# Fitting an antibody to a helix and its acidic border

The surface this antibody covers is a helix with exposed hydrophobic side chains, bordered by acidic residues. It belongs to a bacterial polymerase beta nucleotidyltransferase domain-containing protein.

Target sequence: MWCFPIKKAILFGSYAKGTFDKDSDMDLAIFSDYFEKMGRVEGTAFLLLTAMDYDVDLEPIAFTAKEYMEPTGLVQEIIDTGKDIPITMDRVKGTITSPL

Starting antibody Fv: VH: EVQLVESGGGLVQPGGSLRLSCAASGFTFSSYVMNWVRQAPGKGLEWVSWIFGDINWNYYADSVKGRFTISRDNAKNSLSLQMNSLRDEDTAVYYCARMVLLSRGLFIDVWGQGTTVTVSS VL: DIQMTQSPSSVSASVGDRVTITCRASQGKIKKLAWYQQKPGKAPKFLIYAASNLASGVPSRFSGSGSGTDFTLTISSLQPEDFATYYCLQTYKFPWTFGGGTKVEIK

Here is the predicted structure of the unmutated complex.
Amino acid sequence: MWCFPIKKAILFGSYAKGTFDKDSDMDLAIFSDYFEKMGRVEGTAFLLLTAMDYDVDLEPIAFTAKEYMEPTGLVQEIIDTGKDIPITMDRVKGTITSPL
Amino acid sequence: EVQLVESGGGLVQPGGSLRLSCAASGFTFSSYVMNWVRQAPGKGLEWVSWIFGDINWNYYADSVKGRFTISRDNAKNSLSLQMNSLRDEDTAVYYCARMVLLSRGLFIDVWGQGTTVTVSS
Amino acid sequence: DIQMTQSPSSVSASVGDRVTITCRASQGKIKKLAWYQQKPGKAPKFLIYAASNLASGVPSRFSGSGSGTDFTLTISSLQPEDFATYYCLQTYKFPWTFGGGTKVEIK
Repeated sequence: MWCFPIKKAILFGSYAKGTFDKDSDMDLAIFSDYFEKMGRVEGTAFLLLTAMDYDVDLEPIAFTAKEYMEPTGLVQEIIDTGKDIPITMDRVKGTITSPL
Repeated sequence: EVQLVESGGGLVQPGGSLRLSCAASGFTFSSYVMNWVRQAPGKGLEWVSWIFGDINWNYYADSVKGRFTISRDNAKNSLSLQMNSLRDEDTAVYYCARMVLLSRGLFIDVWGQGTTVTVSS
Repeated sequence: DIQMTQSPSSVSASVGDRVTITCRASQGKIKKLAWYQQKPGKAPKFLIYAASNLASGVPSRFSGSGSGTDFTLTISSLQPEDFATYYCLQTYKFPWTFGGGTKVEIK
């Protein structure tokens, strides 16, 4: 459970296409204005470090909300081929939650 | 070439203070989470702390929490460790280290040469 | 805390030998394990990440395997420059913890 405003969360890659196996990571694009100050590297590090206490194989990538609203390249592909993840605003214990 | 150069080590009495510095070059410093890792004489490695470049977020090992303060100056490409209330067990070589994002997560990839801190009566 | 236990603590070997070093975590389902090589008086050198991926410039005689709690580093044919102490590091949970090290020595 991440404790910051999330504009959109999109599952992509092998999990979205149904080609995953037991060793596949869950590819997750997180779009938020919170990442405007951070670059993609530090934003993604933030997501990984906040997820570290949970028992999931998560590969998050941080994107700005602007990148969701004005998509190009990889972001456009993620939007076109990915699956939206419902976002639950649960602040208890600061747990990182994926609906999947 | 990515380089990290530590300085500020020395001899200090228990209860004393020291400030370590690390000069970074060859990469966009503000974009990387930075670390301190230490190694006591004849012993293994111990992670000490990390700090983000673009947000105010840092984390400490329990052994140093409340006594050590990690900080950085992105304009000067400088990482610092303020060490207060020093103890004999803080004697170690202190390494500045970069955290890198790779396809499978976060890892420490580049280390400085280290600076030696000796806490002794 | 996750304790990382390395074995053996030291091994004596000759050039050309196959050397296997193990690292065991006290708990967890770890995939984020790194290996480092350290020579006396020098900083650690990044060797392997995510249990099995070679860092840039690392010779192919090094390999890593494992997941969960049991991990190995293998040197398929030991070279003179490989005599060093090797450390594992888990970056799965805070605090990040290193193994105690395995010293590879000349027989």

All structures and binding outcomes here are computed, not measured. Numbering runs sequentially along each chain, without an antibody scheme. Binder residues are marked heavy or light, and unmarked residues are the target's.

At the start, heavy CDR-H2, heavy CDR-H3 and light CDR-L3 gather around A45, F46, L49 and M52, while light K31 pairs with D57. Each mutant is compared with the working design, the best so far, and its swaps are kept only if it does better.

## The helix face

What does heavy D54I + I55V + L106D do?

Prediction: The mutant is far less likely to bind, by the model. Originally, heavy D54 meets M38 and E42, heavy I55 meets M38 and F46, and heavy L106 rests on A45, L48 and L49. No reliable pose emerges. Burying a charge against that hydrophobic patch is a plausible cause, though no swap is isolated.

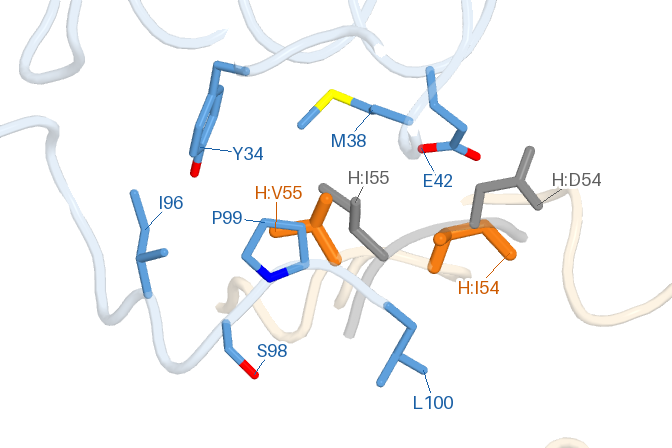
Heavy D54I + I55V near Y34, M38 and E42, with old side chains gray, new ones orange and target residues blue. In every panel, a dashed line is a polar contact in that particular model; some don't hold up in repeat predictions, and the text doesn't count them.

How does heavy W57F fare?

Prediction: It is expected to be harmless, with no gain. The smaller ring keeps F46 and T50 and trades L49 for P99.

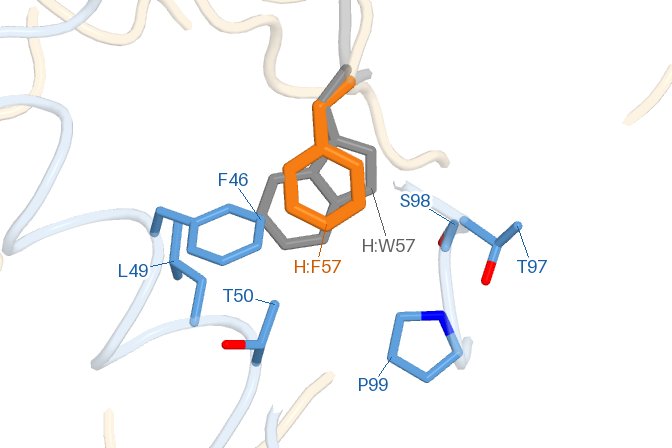
Heavy W57F beside F46, L49, T50 and P99.

And heavy W57Y?

Prediction: Modelled binding is about the same. Tyrosine holds F46 and T50 but lets go of L49, suggesting that this particular contact is dispensable.

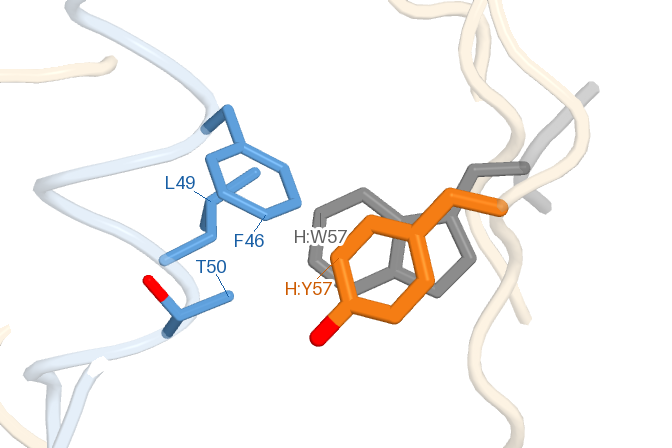
Heavy W57Y with F46, L49 and T50.

What follows from heavy F52K + D54N with light K31H?

Prediction: The complex is computed to be about as stable. Heavy F52 lies across E42, A45, F46 and L49; in a shifted pose, the lysine keeps F46 and hydrogen-bonds to the E42 backbone. Heavy N54 bonds to E42, and light H31 replaces the D57 salt bridge with hydrogen bonds to D25 and E59. New polar contacts, including a bridge from light K32 to E59, may offset the lost packing.

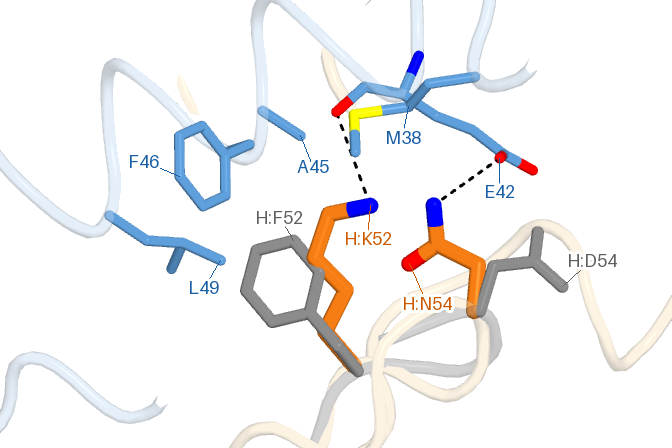
Heavy F52K + D54N near E42, A45 and F46, with the old binder laid onto the new pose.

What about heavy S30I + I55F?

Prediction: The pair is predicted to impair binding. Heavy S30 only grazes E42, whereas heavy I55 sits against M38 and F46. A phenyl ring might crowd that spot, but the mutant's placement is too uncertain to tell.

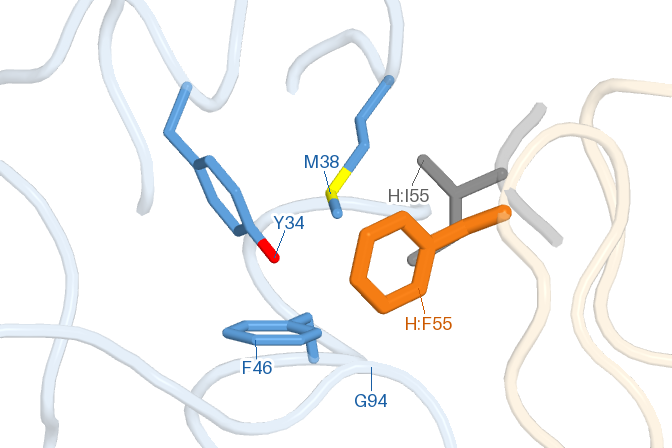
Heavy I55F among Y34, M38 and F46.

What happens with heavy F52I alone?

Prediction: By the model, binding becomes less likely. No dependable pose is found once the ring spanning E42, A45, F46 and L49 is gone. Hydrophobicity alone seems insufficient: branched isoleucine may match neither the flat ring's fit nor lysine's reach and hydrogen bonding.

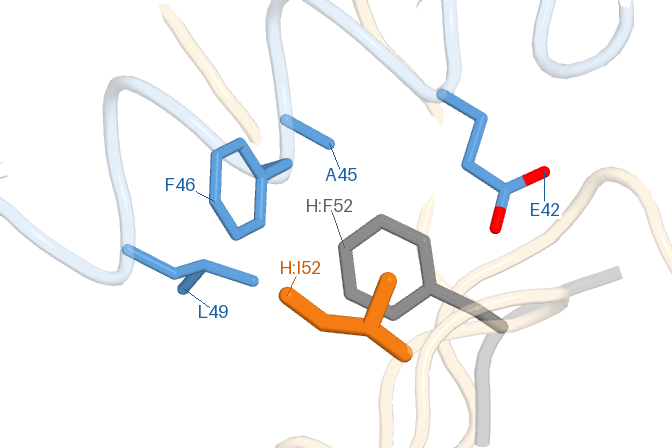
Heavy F52I facing E42, A45, F46 and L49.

## The acidic border

How does heavy D54E with light K29N + Y92K compare?

Prediction: Computed binding hardly changes. Heavy E54 keeps the aspartate's charge and its contacts with M38 and E42. Both light positions remain at the fringe, brushing residues such as D55 and D57.

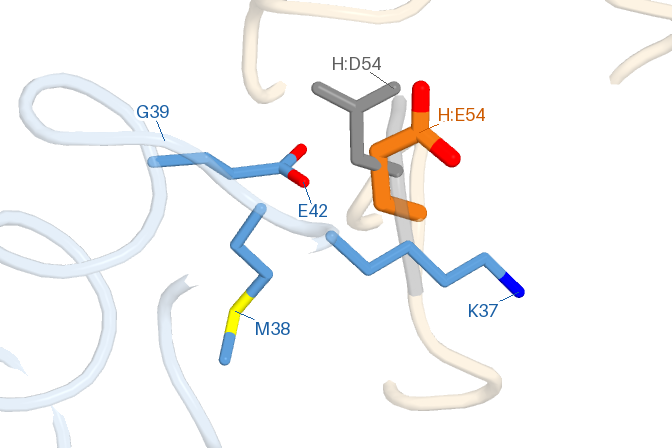
Heavy D54E near K37, M38 and E42.

What does light K31R do?

Prediction: The swap is predicted to be neutral. Arginine keeps the D57 salt bridge, adds one to D25 and hydrogen-bonds to the D23 backbone. These extra contacts bring no evident gain, perhaps because exposed charges are already well served by water.

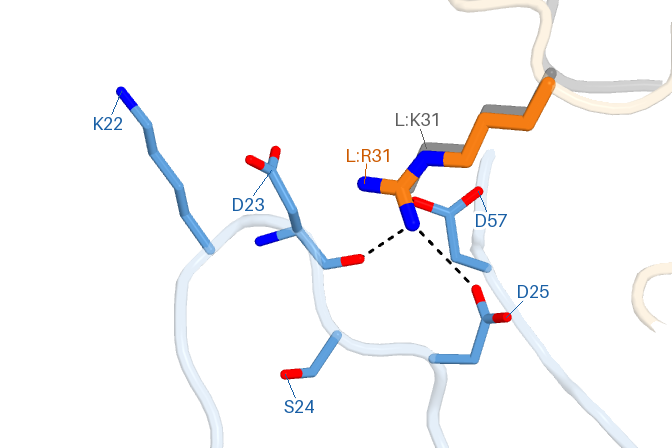
Light K31R beside D23, D25 and D57.

And light Y92M?

Prediction: This mutant is about as likely to bind, by the model. Both side chains merely skim the surface around M52, although light K93 gains a salt bridge to D55.

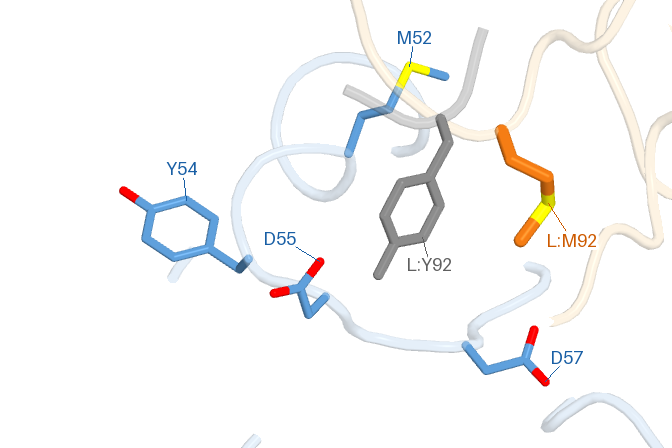
Light Y92M near M52, D55 and D57.

## Heavy loops along the helix

What is the effect of heavy W57S?

Prediction: It is predicted to be harmless. Serine gives up the packing on F46, L49 and T50, and light W96 loses M52. Together with the phenylalanine and tyrosine results, this suggests the working design needs no ring here.

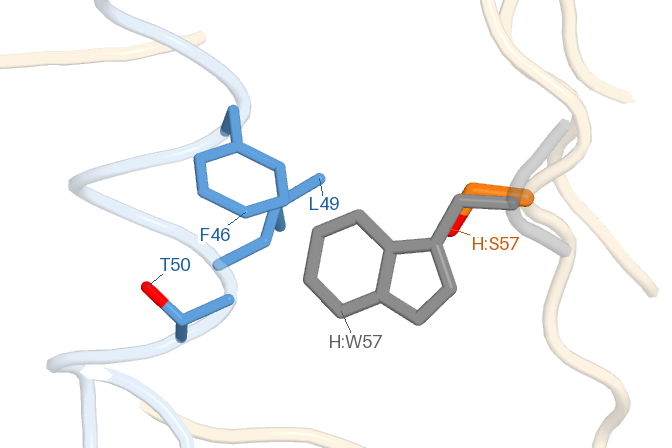
Heavy W57S opposite F46, L49 and T50.

How does heavy F52L + R104Y + L106W fare?

Prediction: These swaps are predicted to destabilize the complex greatly. Heavy F52 and heavy L106 both press on A45 and L49, while heavy R104 lies loosely by D25 and E59. The model cannot place the mutant with confidence. Tryptophan may be too bulky, but the lost ring or charge could also matter.

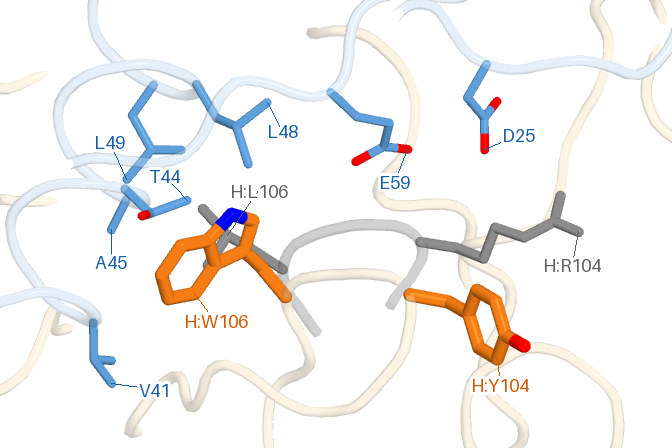
Heavy R104Y + L106W with D25, A45, L48, L49 and E59.

## The CDR-H1 edge

What does heavy S31T change?

Prediction: Expected binding stays level. Threonine, like serine, only brushes V41 and E42, leaving its extra methyl group little to do.

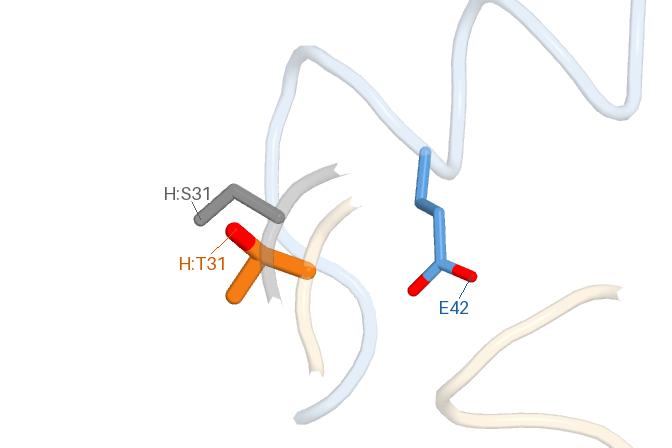
Heavy S31T beside E42.

What about heavy Y32A?

Prediction: It is predicted to improve binding, and it enters the working design. Tyrosine scarcely reaches E42 and alanine makes no lasting contact, so the effect looks indirect. Heavy V33 now meets L49, heavy F52 takes over M38 from heavy D54, and light K93 bridges to D55. Removing bulk may let neighbouring loops settle.

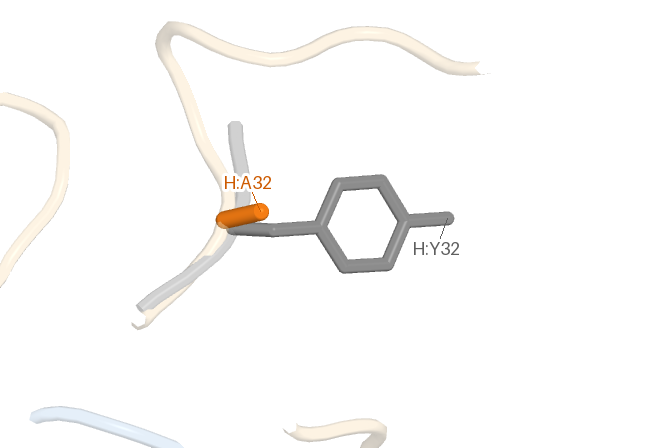
Heavy Y32A, with the old binder laid onto the new pose and no target residue close enough to draw.

What follows from heavy S31D + Y59L?

Prediction: The pair is expected to be harmful. Heavy D31, like the serine, stays just within reach of E42, where like charges may repel. Heavy L59 loses the tyrosine's packing on the target's K93 and G94. The recently gained L49 and M38 contacts also disappear; either swap could be responsible.

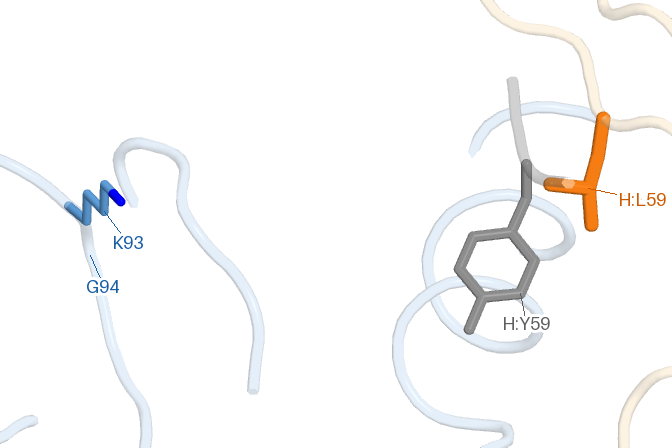
Heavy Y59L near the target's K93 and G94.

## The helix ends and flanks

How does heavy D54R + I55D + V100T compare?

Prediction: The mutant is more likely to bind, by the model, and all three swaps carry forward. Heavy D54 holds a negative charge near E42; arginine forms a salt bridge there and lies against M38. Heavy D55 exchanges the isoleucine's M38 and F46 contacts for a hydrogen bond to Y34, while heavy position 100 has no steady contact either way. Heavy F52 loses A45 and L49, but light Y92 gains D57. Charge reversal is an attractive explanation, though untested alone.

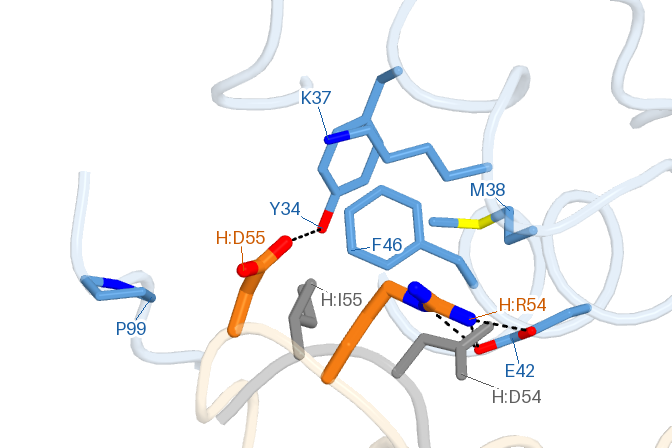
Heavy D54R + I55D among Y34, M38, E42 and F46.

What happens with heavy W57F + Y59R?

Prediction: The pair is predicted to stabilize the complex and joins the working design. Heavy R59 turns a glancing contact with D53 into a salt bridge. Heavy F57 keeps F46, drops Y34 and T50, and picks up L49. Heavy W57F was neutral earlier, which points toward the arginine, but the background has since changed.

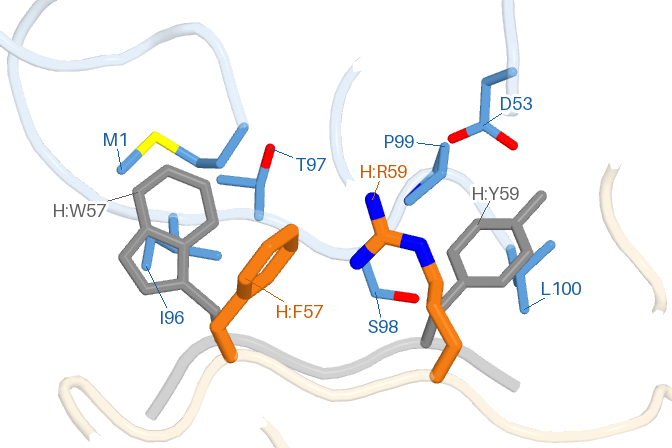
Heavy W57F + Y59R with D53, I96 and P99.

What does heavy F57N + L101V with light F94I do?

Prediction: Modelled binding is impaired, so the working design stands. Heavy N57 only skims F46 and T50, where the ring pressed on F46 and L49. Light I94 keeps M52 but loses L49, and light K93 loses M52 and V56. Heavy V101 adds A45 and L48 to V41 and T44. Thinner cover over L49 may outweigh that addition, though the swaps cannot be separated.

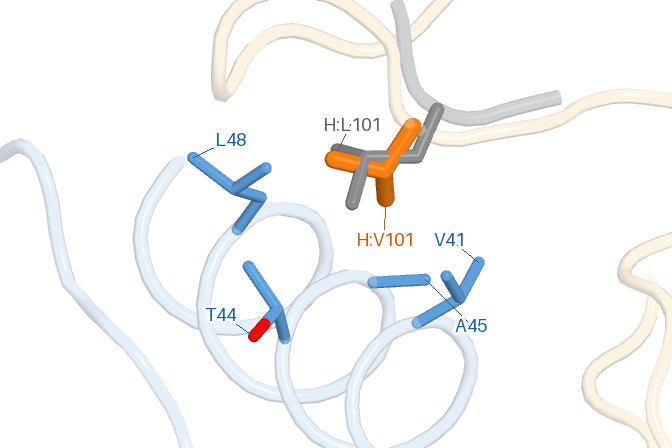
Heavy L101V against V41, T44, A45 and L48.

## The whole interface

The best design carries heavy Y32A + D54R + I55D + W57F + Y59R + V100T and an unchanged light chain. By the model, it is far more likely to bind than the starting antibody, with moderate confidence in its interface.

Final sequence: VH: EVQLVESGGGLVQPGGSLRLSCAASGFTFSSAVMNWVRQAPGKGLEWVSWIFGRDNFNRYADSVKGRFTISRDNAKNSLSLQMNSLRDEDTAVYYCARMTLLSRGLFIDVWGQGTTVTVSS VL: DIQMTQSPSSVSASVGDRVTITCRASQGKIKKLAWYQQKPGKAPKFLIYAASNLASGVPSRFSGSGSGTDFTLTISSLQPEDFATYYCLQTYKFPWTFGGGTKVEIK

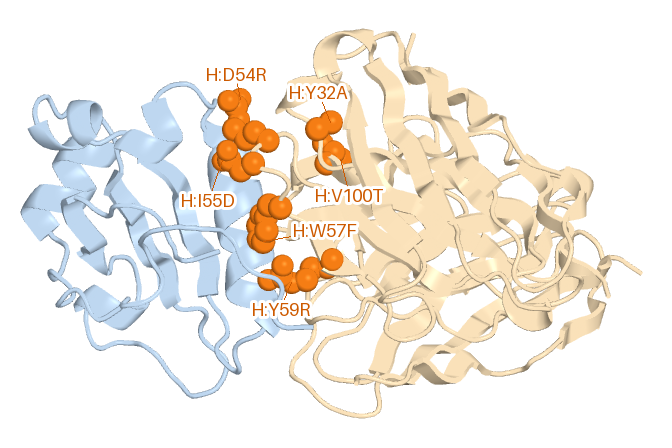
The final complex, with the target pale blue, the binder pale orange and side chains that differ from the start as orange spheres.

The predictions favor hydrophobic cover over the middle of the helix: heavy F52 on F46, heavy L106 on A45, L48 and L49, and light F94 and light W96 on L49 and M52. Around it, they favor positive side chains facing acids: heavy R54 at E42, heavy R59 at D53, heavy R104 at D27 and E59, and light K31 at D25. A small residue suits heavy position 32, and heavy D55 offers Y34 a hydrogen bond.

They disfavor isoleucine at heavy position 52. On the weaker evidence of combined swaps, they also disfavor charge or extra bulk at heavy position 106 and removing the rings at heavy position 57 and light position 94 together, although heavy position 57 alone is tolerant in the starting design.